Designing a minibinder against a Thermoplasmata nucleotidyltransferase

The chemical problem at this site is that a greasy helical patch, edged with lysines, lies beside loops rich in aspartate. One binder has to cover exposed hydrocarbon while accommodating both kinds of charge. The target is a nucleotidyltransferase from Thermoplasmata archaeon HGW-Thermoplasmata-1, possibly just one domain of it, and the binder has 75 residues. All structures and binding effects here are computed, and none are measured.

Target sequence: MDTHALIKIKEFKKELEDANVDPDRVVFFGSRTTDNYRDDSDIDLLVVSKKFRGVNVLKRGVMLYKHWNLDYPVDFICLTPEEFNERKNRFSIVSEALVAGVVV

Starting binder: MTKTERQLAAAKARFKRLMAAEKRVVDKGLALPNDAYDPEFQRLNAQYGRGLEKIKATFKRIVYLKQKDAREKAQ

Backbone model:
């Protein structure tokens, strides 16, 4: 697990809170959460917020990227609480992220 | 400075410029109406995606150059 990235992701979550993005959940997942991650891999984040309601899917990641200042490439999955709750209970990227990832 | 040190410095500077350019695309996208089918939004979203790919590629180059620099200094 990339613990330096985890520390920085916790700081990113706090910035989202301060900016009223209302991040109900942030899940750090993907290769950087494994024991043998490559130093050149992306950070993968799942972010759940009620602020994504009524926002088109393409714009959601842009809303988060505004606050991204870490020196890593990042991939966001952005869901409303309703979308998250629907997907966590079936085979999906969300359920896999919850099994293998780290809730921030 | 060695050649590797110069290449690493250049890659880091490029990364910073790409991040700044991406933030400008982000600001433009956030200013547009919430309509995924708006042609201007579609164009900016494609530009955002291309920028992300350039950021990823430059990051990989930075990691490679850091490793190369470390090997050269260990010799």
């Amino acid at each position: 697990m990339d613990t330096h990235a985890l520390i920085k992701i916790k700081e990113f979550k706090k910035e989202l809170e301060d900016a009223n993005v209302d991040p109900d959940r942030v899940v750090f997942f993907g290769s950087r959460t494994t024991d043998n991650y490559r130093d050149d891999s992306d950070i993968d984040l799942l972010v759940v917020s009620k602020k994504f309601r009524g926002v088109n899917v393409l714009k959601r990641g842009v809303m988060l990227y505004k606050h991204w200042n870490l020196d890593y490439p990042v991939d966001f999955i952005c869901l409303t609480p309703e979308e998250f709750n629907e997907r966590k209970n079936r085979f999906s990227i969300v359920s896999e992220a919850l099994v293998a990832g780290v809730v921030v | 400075m060695t050649k590797t040190e110069r290449q690493l410095a250049a890659a880091k500077a490029r990364f910073k410029r790409l991040m700044a350019a991406e933030k400008r695309v982000v600001d433009k996208g956030l200013a547009l109406p919430n309509d995924a089918y708006d042609p201007e939004f579609q164009r900016l979203n494609a530009q955002y995606g291309r920028g992300l790919e350039k950021i990823k590629a430059t990051f990989k180059r930075i990691v490679y150059l850091k490793q190369k620099d470390a090997r050269e200094k260990a010799q």

The binder meets the target with two helices and the loop between them. Each round mutates the template, meaning the best design so far, and is compared with it.

Round 1 makes F15Y in helix 1 and K56R in helix 2, and the binder's predicted hold on the target is stronger. Y15 lies against target D71, as the phenylalanine did. R56 keeps the lysine's salt bridges to target D42 and D75 and its contact with P73. Arginine's broad guanidinium group suits neighboring carboxylates, but the partners are unchanged and neither mutation can take the credit alone. Both enter the template.

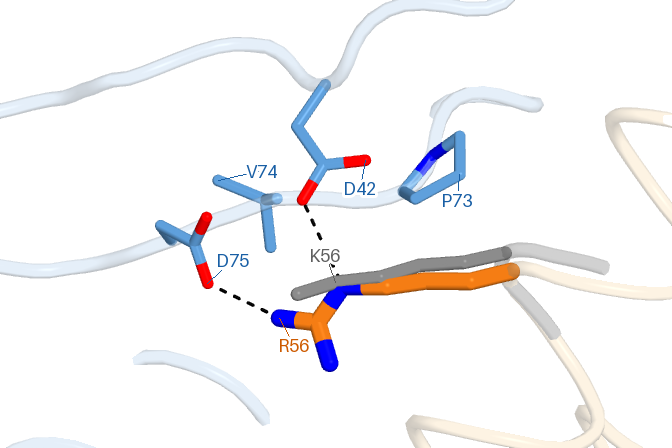
K56R beside target D42, P73 and D75, with the old side chain gray, the new one orange and target residues blue. The close-ups each come from a single predicted structure, whose polar contacts are dashed; the description keeps to bonds found in a majority of the models.

Round 2 combines Y48F and F59Y in helix 2, and in silico affinity falls far below the template's. F48 still meets target Y65 but loses V62. Y59 adds hydrogen bonds to target R32 and the D39 backbone, while binder K23 loses its bond to the target K66 backbone. New hydrogen bonds need not pay off, since polar groups must shed water to form them. Either mutation could be responsible.

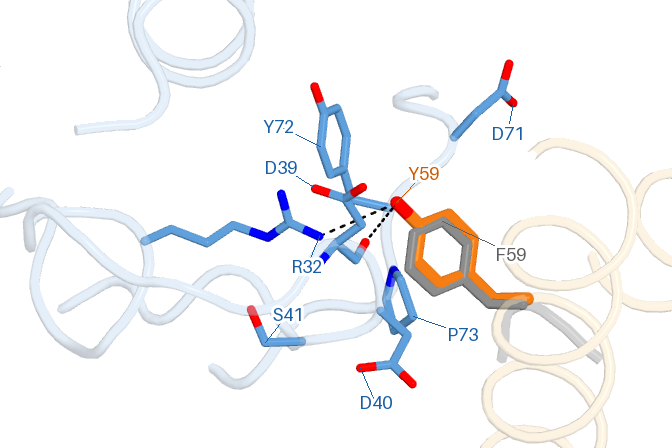
F59Y among target R32, D39, D40, D71, Y72 and P73.

Round 3 tries F59E alone, which may render the binder far less potent at binding the target. The phenylalanine rests against target D40, Y72 and P73, whereas the variant cannot be placed reliably. Swapping that ring for a negative charge among aspartates plausibly costs packing and adds repulsion.

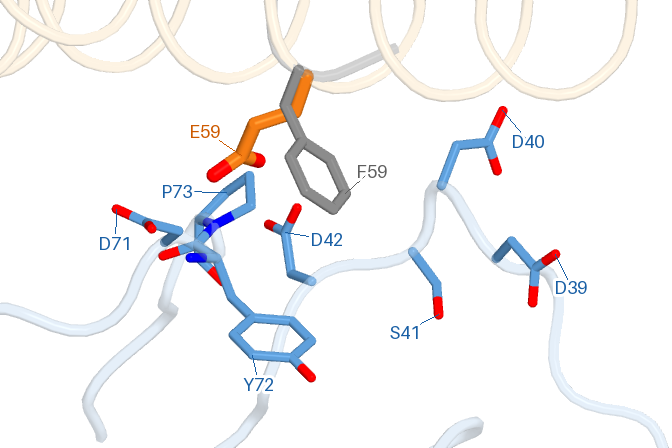
F59E laid onto the earlier design's pose, near target D39, D40, D42, Y72 and P73.

Round 4 puts N34F in the loop, and the computed strength of binding shrinks sharply. The asparagine hydrogen bonds to the backbone of target G54 and N56, and to the N56 side chain. Phenylalanine leans against target V55 and K59, but its ring cannot replace those bonds, which probably explains the loss.

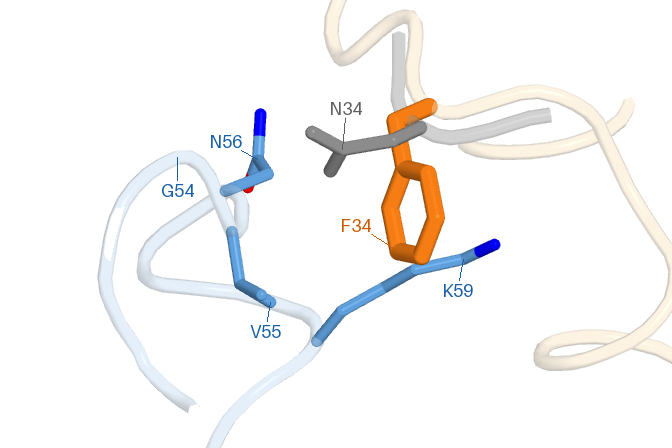
N34F beside target G54, V55, N56 and K59.

Round 5 brings E22R in helix 1 and Q67R in helix 2, and predicted affinity is much worse. In the template, E22 lies against target Y65 and Q67 only grazes target D39. Arginine near an aspartate sounds reasonable, but the modelled complex is too uncertain to show what either new side chain does.

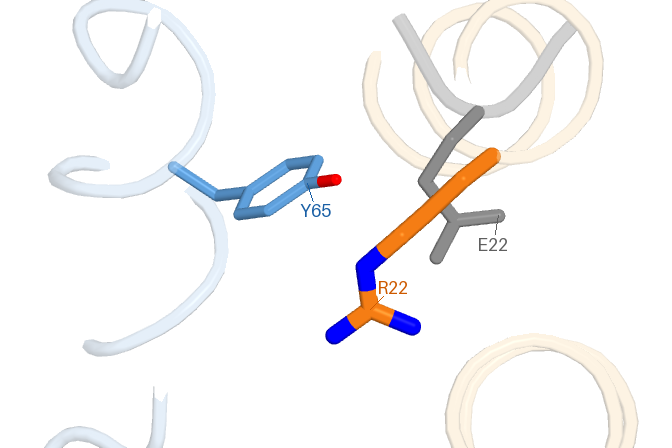
E22R next to target Y65.

Round 6 has L30W in helix 1 and Y48S, and this binder is predicted to grip the target far worse. W30 keeps the leucine's contacts with target K59, V62 and M63 and adds a backbone hydrogen bond to K59, but loses K66. Binder K23, V26 and D27 also lose interactions with that lysine. Meanwhile, S48 gives up the tyrosine's contacts with target V62 and Y65. Added bulk at one position and a gap at the other could both contribute.

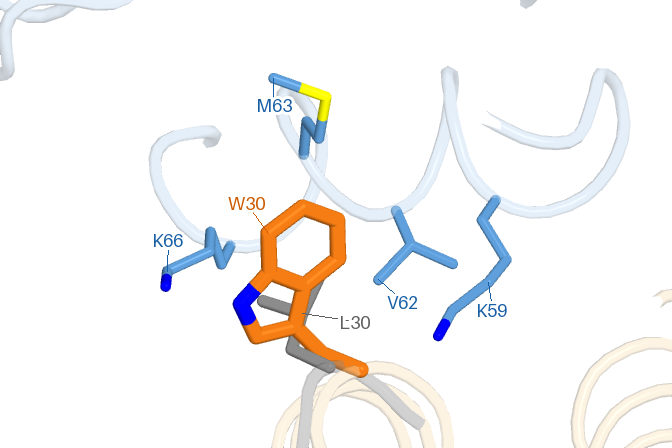
L30W against target K59, V62, M63 and K66.

Round 7 pairs Y15L with Y48W, and the modelled hold on the target is weaker. L15 still touches target D71, and W48 reaches target G61 as well as V62 and Y65. However, binder M19 shifts from target Y65 to N69, and K23 loses its bond to the target K66 backbone. The larger ring may unsettle its neighbors, though the leucine could also be at fault.

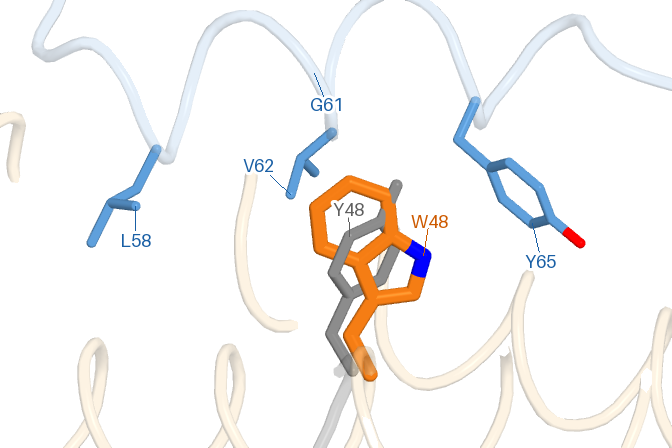
Y48W beside target L58, G61, V62 and Y65.

Round 8 combines Y15G with N45E in helix 2, and in silico affinity declines steeply. G15 has no lasting contact in place of the tyrosine's with target D71, while E45 still meets target L58. Binder M19, K23 and A36 lose interactions too. Glycine tends to destabilize helices and a charge is an awkward neighbor for leucine, so both mutations are suspects.

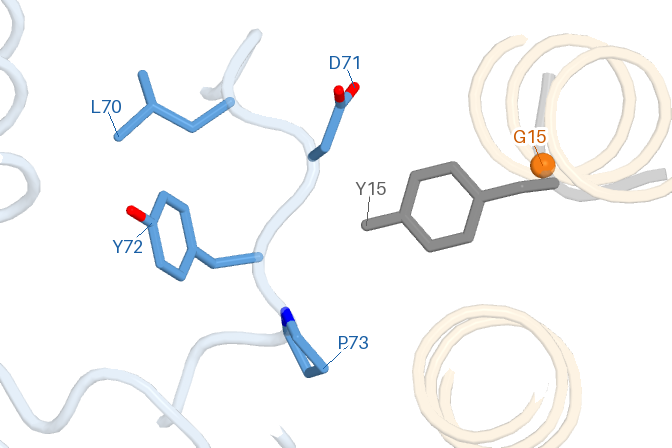
Y15G opposite target L70, D71, Y72 and P73.

Round 9 makes M19L in helix 1, which may leave the binder less potent at binding. Methionine lies against target Y65, which leucine only brushes. Binder Y15 gains a hydrogen bond to the target D71 backbone, but D27 loses its salt bridge to target K66. Methionine's longer, flexible chain seems better able to reach the ring.

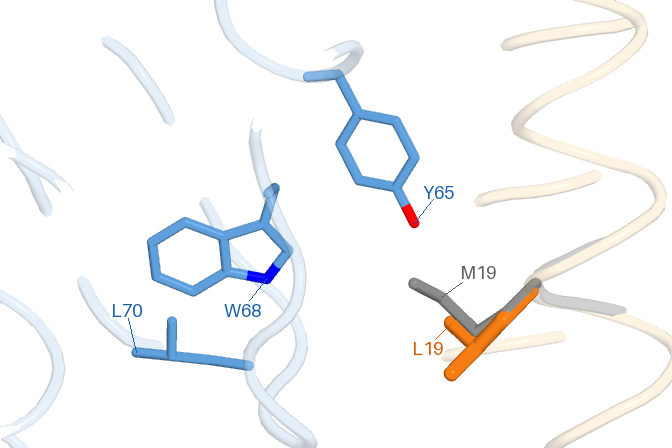
M19L near target Y65, W68 and L70.

Round 10 introduces V26Y in helix 1 and A36H in the loop, and the predicted strength of binding drops a long way. In the template, V26 nestles among target V62, Y65 and K66, and A36 touches target N56. The variant has no trustworthy bound arrangement. Crowding by tyrosine in a valine-sized space is plausible, but the histidine cannot be ruled out.

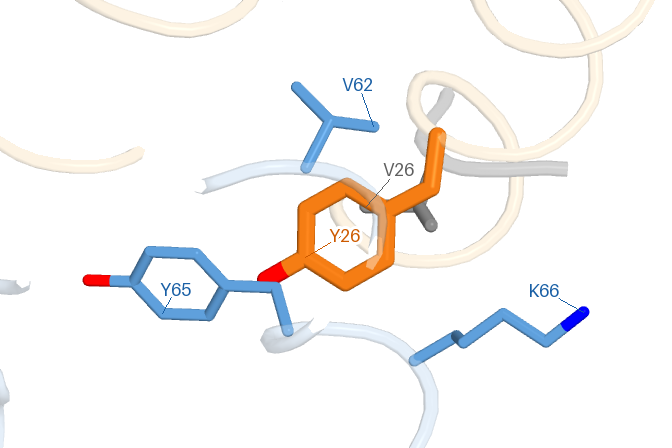
V26Y among target V62, Y65 and K66.

Round 11 tests L52V in helix 2, and computed affinity worsens greatly. Leucine reaches target Y65, while the shorter valine makes no sustained contact with the target. The likely cost is lost hydrophobic cover on that ring, perhaps compounded by valine's lower preference for helices.

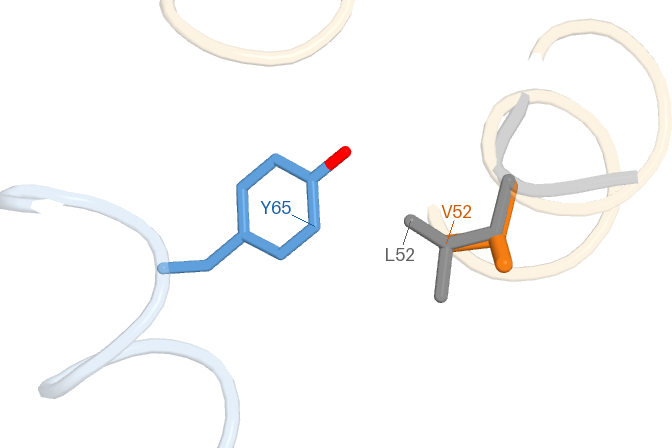
L52V facing target Y65.

Round 12 takes Y15W with F41L in helix 2, and the binder is expected to grip about as well as the template. W15 extends from target D71 to Y72. L41 keeps target L58 and K59 but loses N56, and binder L30 loses K59. The mutations may each be tolerated or may offset one another. Neither is kept.

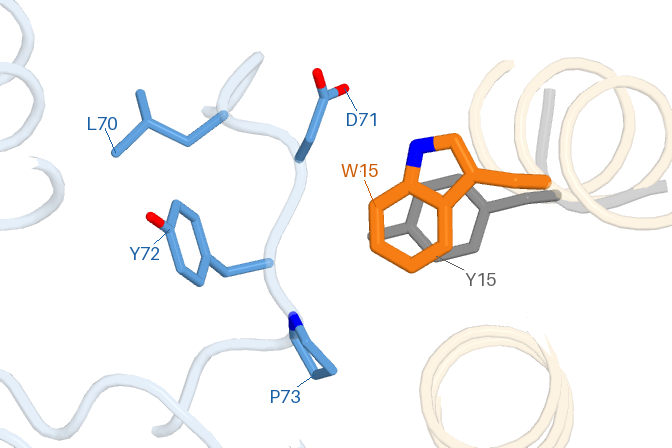
Y15W alongside target L70, D71, Y72 and P73.

Round 13 makes V26A, and the predicted hold on the target is weaker. Where valine meets target V62, Y65 and K66, alanine only skims V62. The hydrogen bond from binder K23 and the salt bridge from D27 to target K66 also disappear, as does the A36 contact with target N56. Valine appears to fill a space and steady the interactions around it.

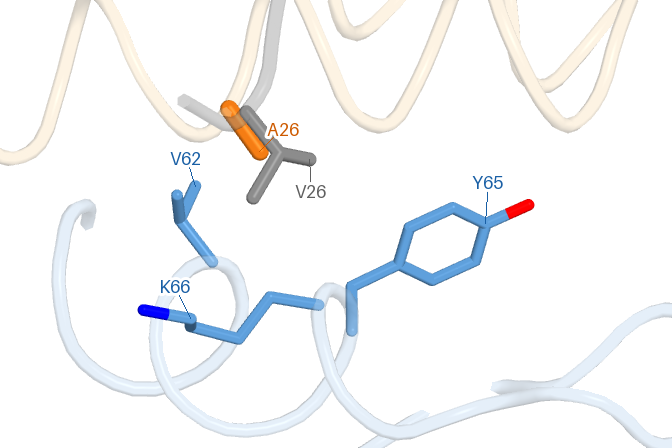
V26A opposite target V62, Y65 and K66.

Round 14 tries A36E, and in silico affinity is on par with the template's. Glutamate touches target N56 just as alanine does, with no new bond. This loop position seems to have room for a longer, charged side chain without gaining from it, and alanine stays.

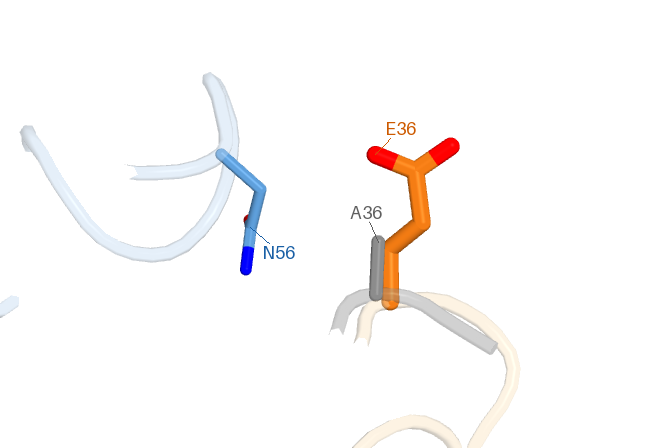
A36E next to target N56.

Round 15 makes Y48L alone, which may render the binder less potent at binding. Tyrosine spans target V62 and Y65, but leucine makes only glancing contact with V62. Binder L52 also loses target Y65, and L30 loses target K59. Hydrophobicity alone seems insufficient here, and the tyrosine's shape and reach probably matter.

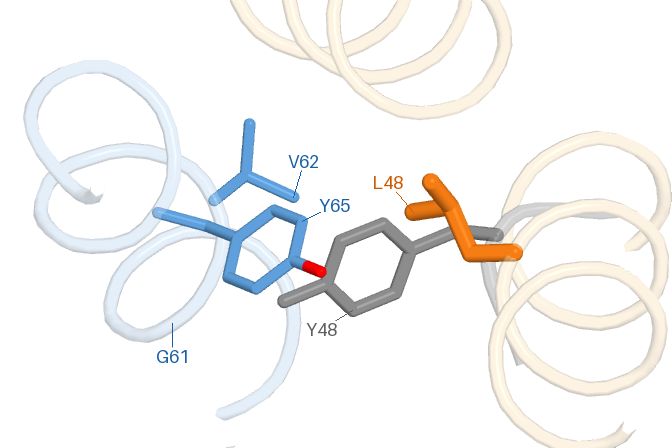
Y48L near target G61, V62 and Y65.

Round 16 pairs Y48F with K60L in helix 2, and the modelled strength of binding shrinks greatly. F48 retains target V62 and Y65, and L60 still touches target D40, so the contacts do not explain the result. Losing a positive charge beside an aspartate could hurt, as could losing the tyrosine hydroxyl. Y48F also features in round 2, but never alone.

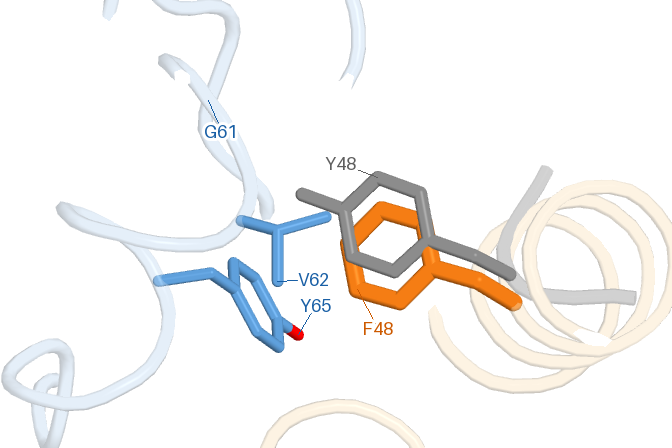
Y48F beside target G61, V62 and Y65.

Round 17 makes N45Y, and predicted affinity improves. Asparagine touches only target L58, whereas tyrosine covers both L58 and V62. The ring probably buries more of the greasy helical patch than a small amide can. This gain belongs to a single mutation, and Y45 joins the template.

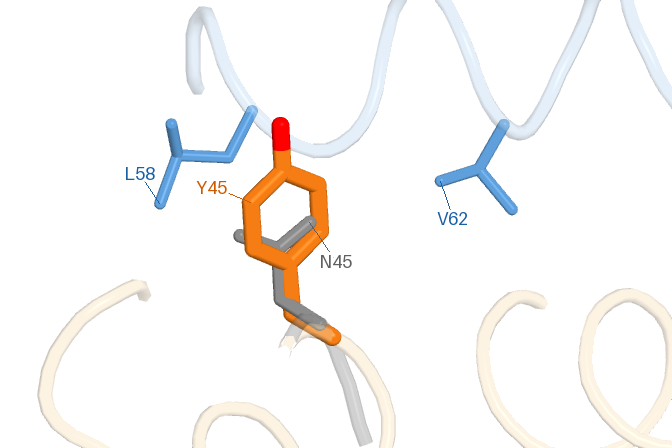
N45Y against target L58 and V62.

Round 18 changes the loop with L32R and N34H, and the binder is predicted to grip about the same. Position 32 keeps its backbone hydrogen bond to target K59, which needs no particular side chain. H34 trades the asparagine's bonds for a backbone-to-backbone bond with target N56 and a hydrogen bond to K59. Binder P33 also bonds to K59 through its backbone, while A36 loses N56. The new bonds may compensate for the old, and the template stands.

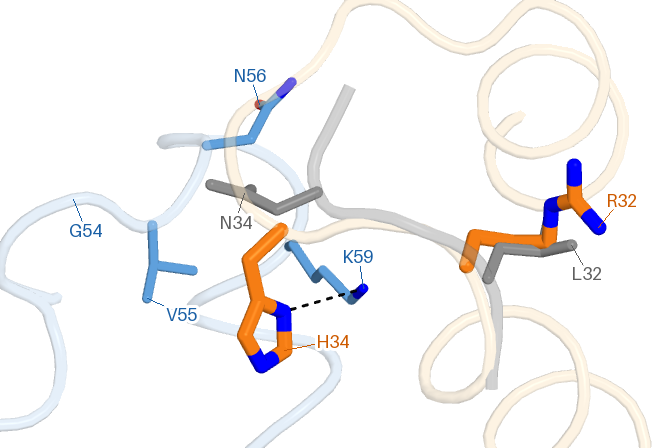
N34H and L32R near target G54, V55, N56 and K59.

The best design overall is the round 17 template, carrying F15Y, N45Y and K56R. It is predicted to bind far better than the starting design, and its interface is modelled with confidence.

Final binder: MTKTERQLAAAKARYKRLMAAEKRVVDKGLALPNDAYDPEFQRLYAQYGRGLEKIRATFKRIVYLKQKDAREKAQ

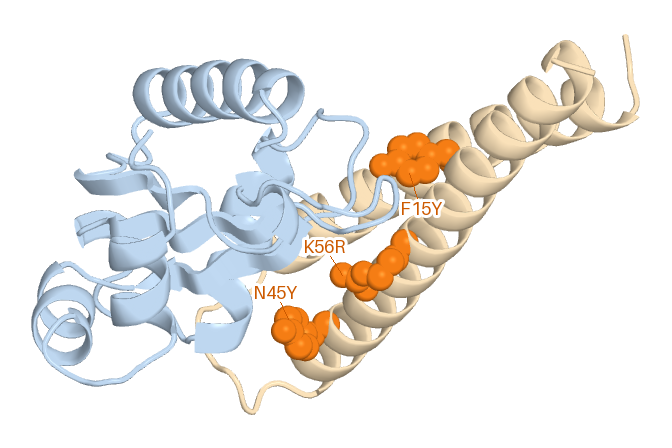
The final complex, with the target pale blue, the binder pale orange and side chains that differ from the start as orange spheres.

So what does this target want? Over its L58, V62 and Y65 patch, the predictions favor well-fitted hydrophobic cover: tyrosines at binder positions 45 and 48, valine at 26, methionine at 19 and leucine at 52. Shorter replacements at 19, 26, 48 and 52 each lower predicted affinity. Extra bulk at 26, 30 or 48 also looks risky, though it appears only in paired mutations.

On the acidic side, the predictions favor phenylalanine at binder position 59 against target Y72 and P73, and disfavor glutamate there. The best design puts R56 between target D42 and D75, K60 by D40 and an aromatic ring at 15 by D71, although none of those choices is tested alone.

Around the edges, the predictions favor a hydrogen-bonding residue at binder position 34 over a nonpolar ring, while position 36 tolerates glutamate. They also favor keeping binder K23 and D27 engaged with target K66, since several weaker variants lose one or both of those links.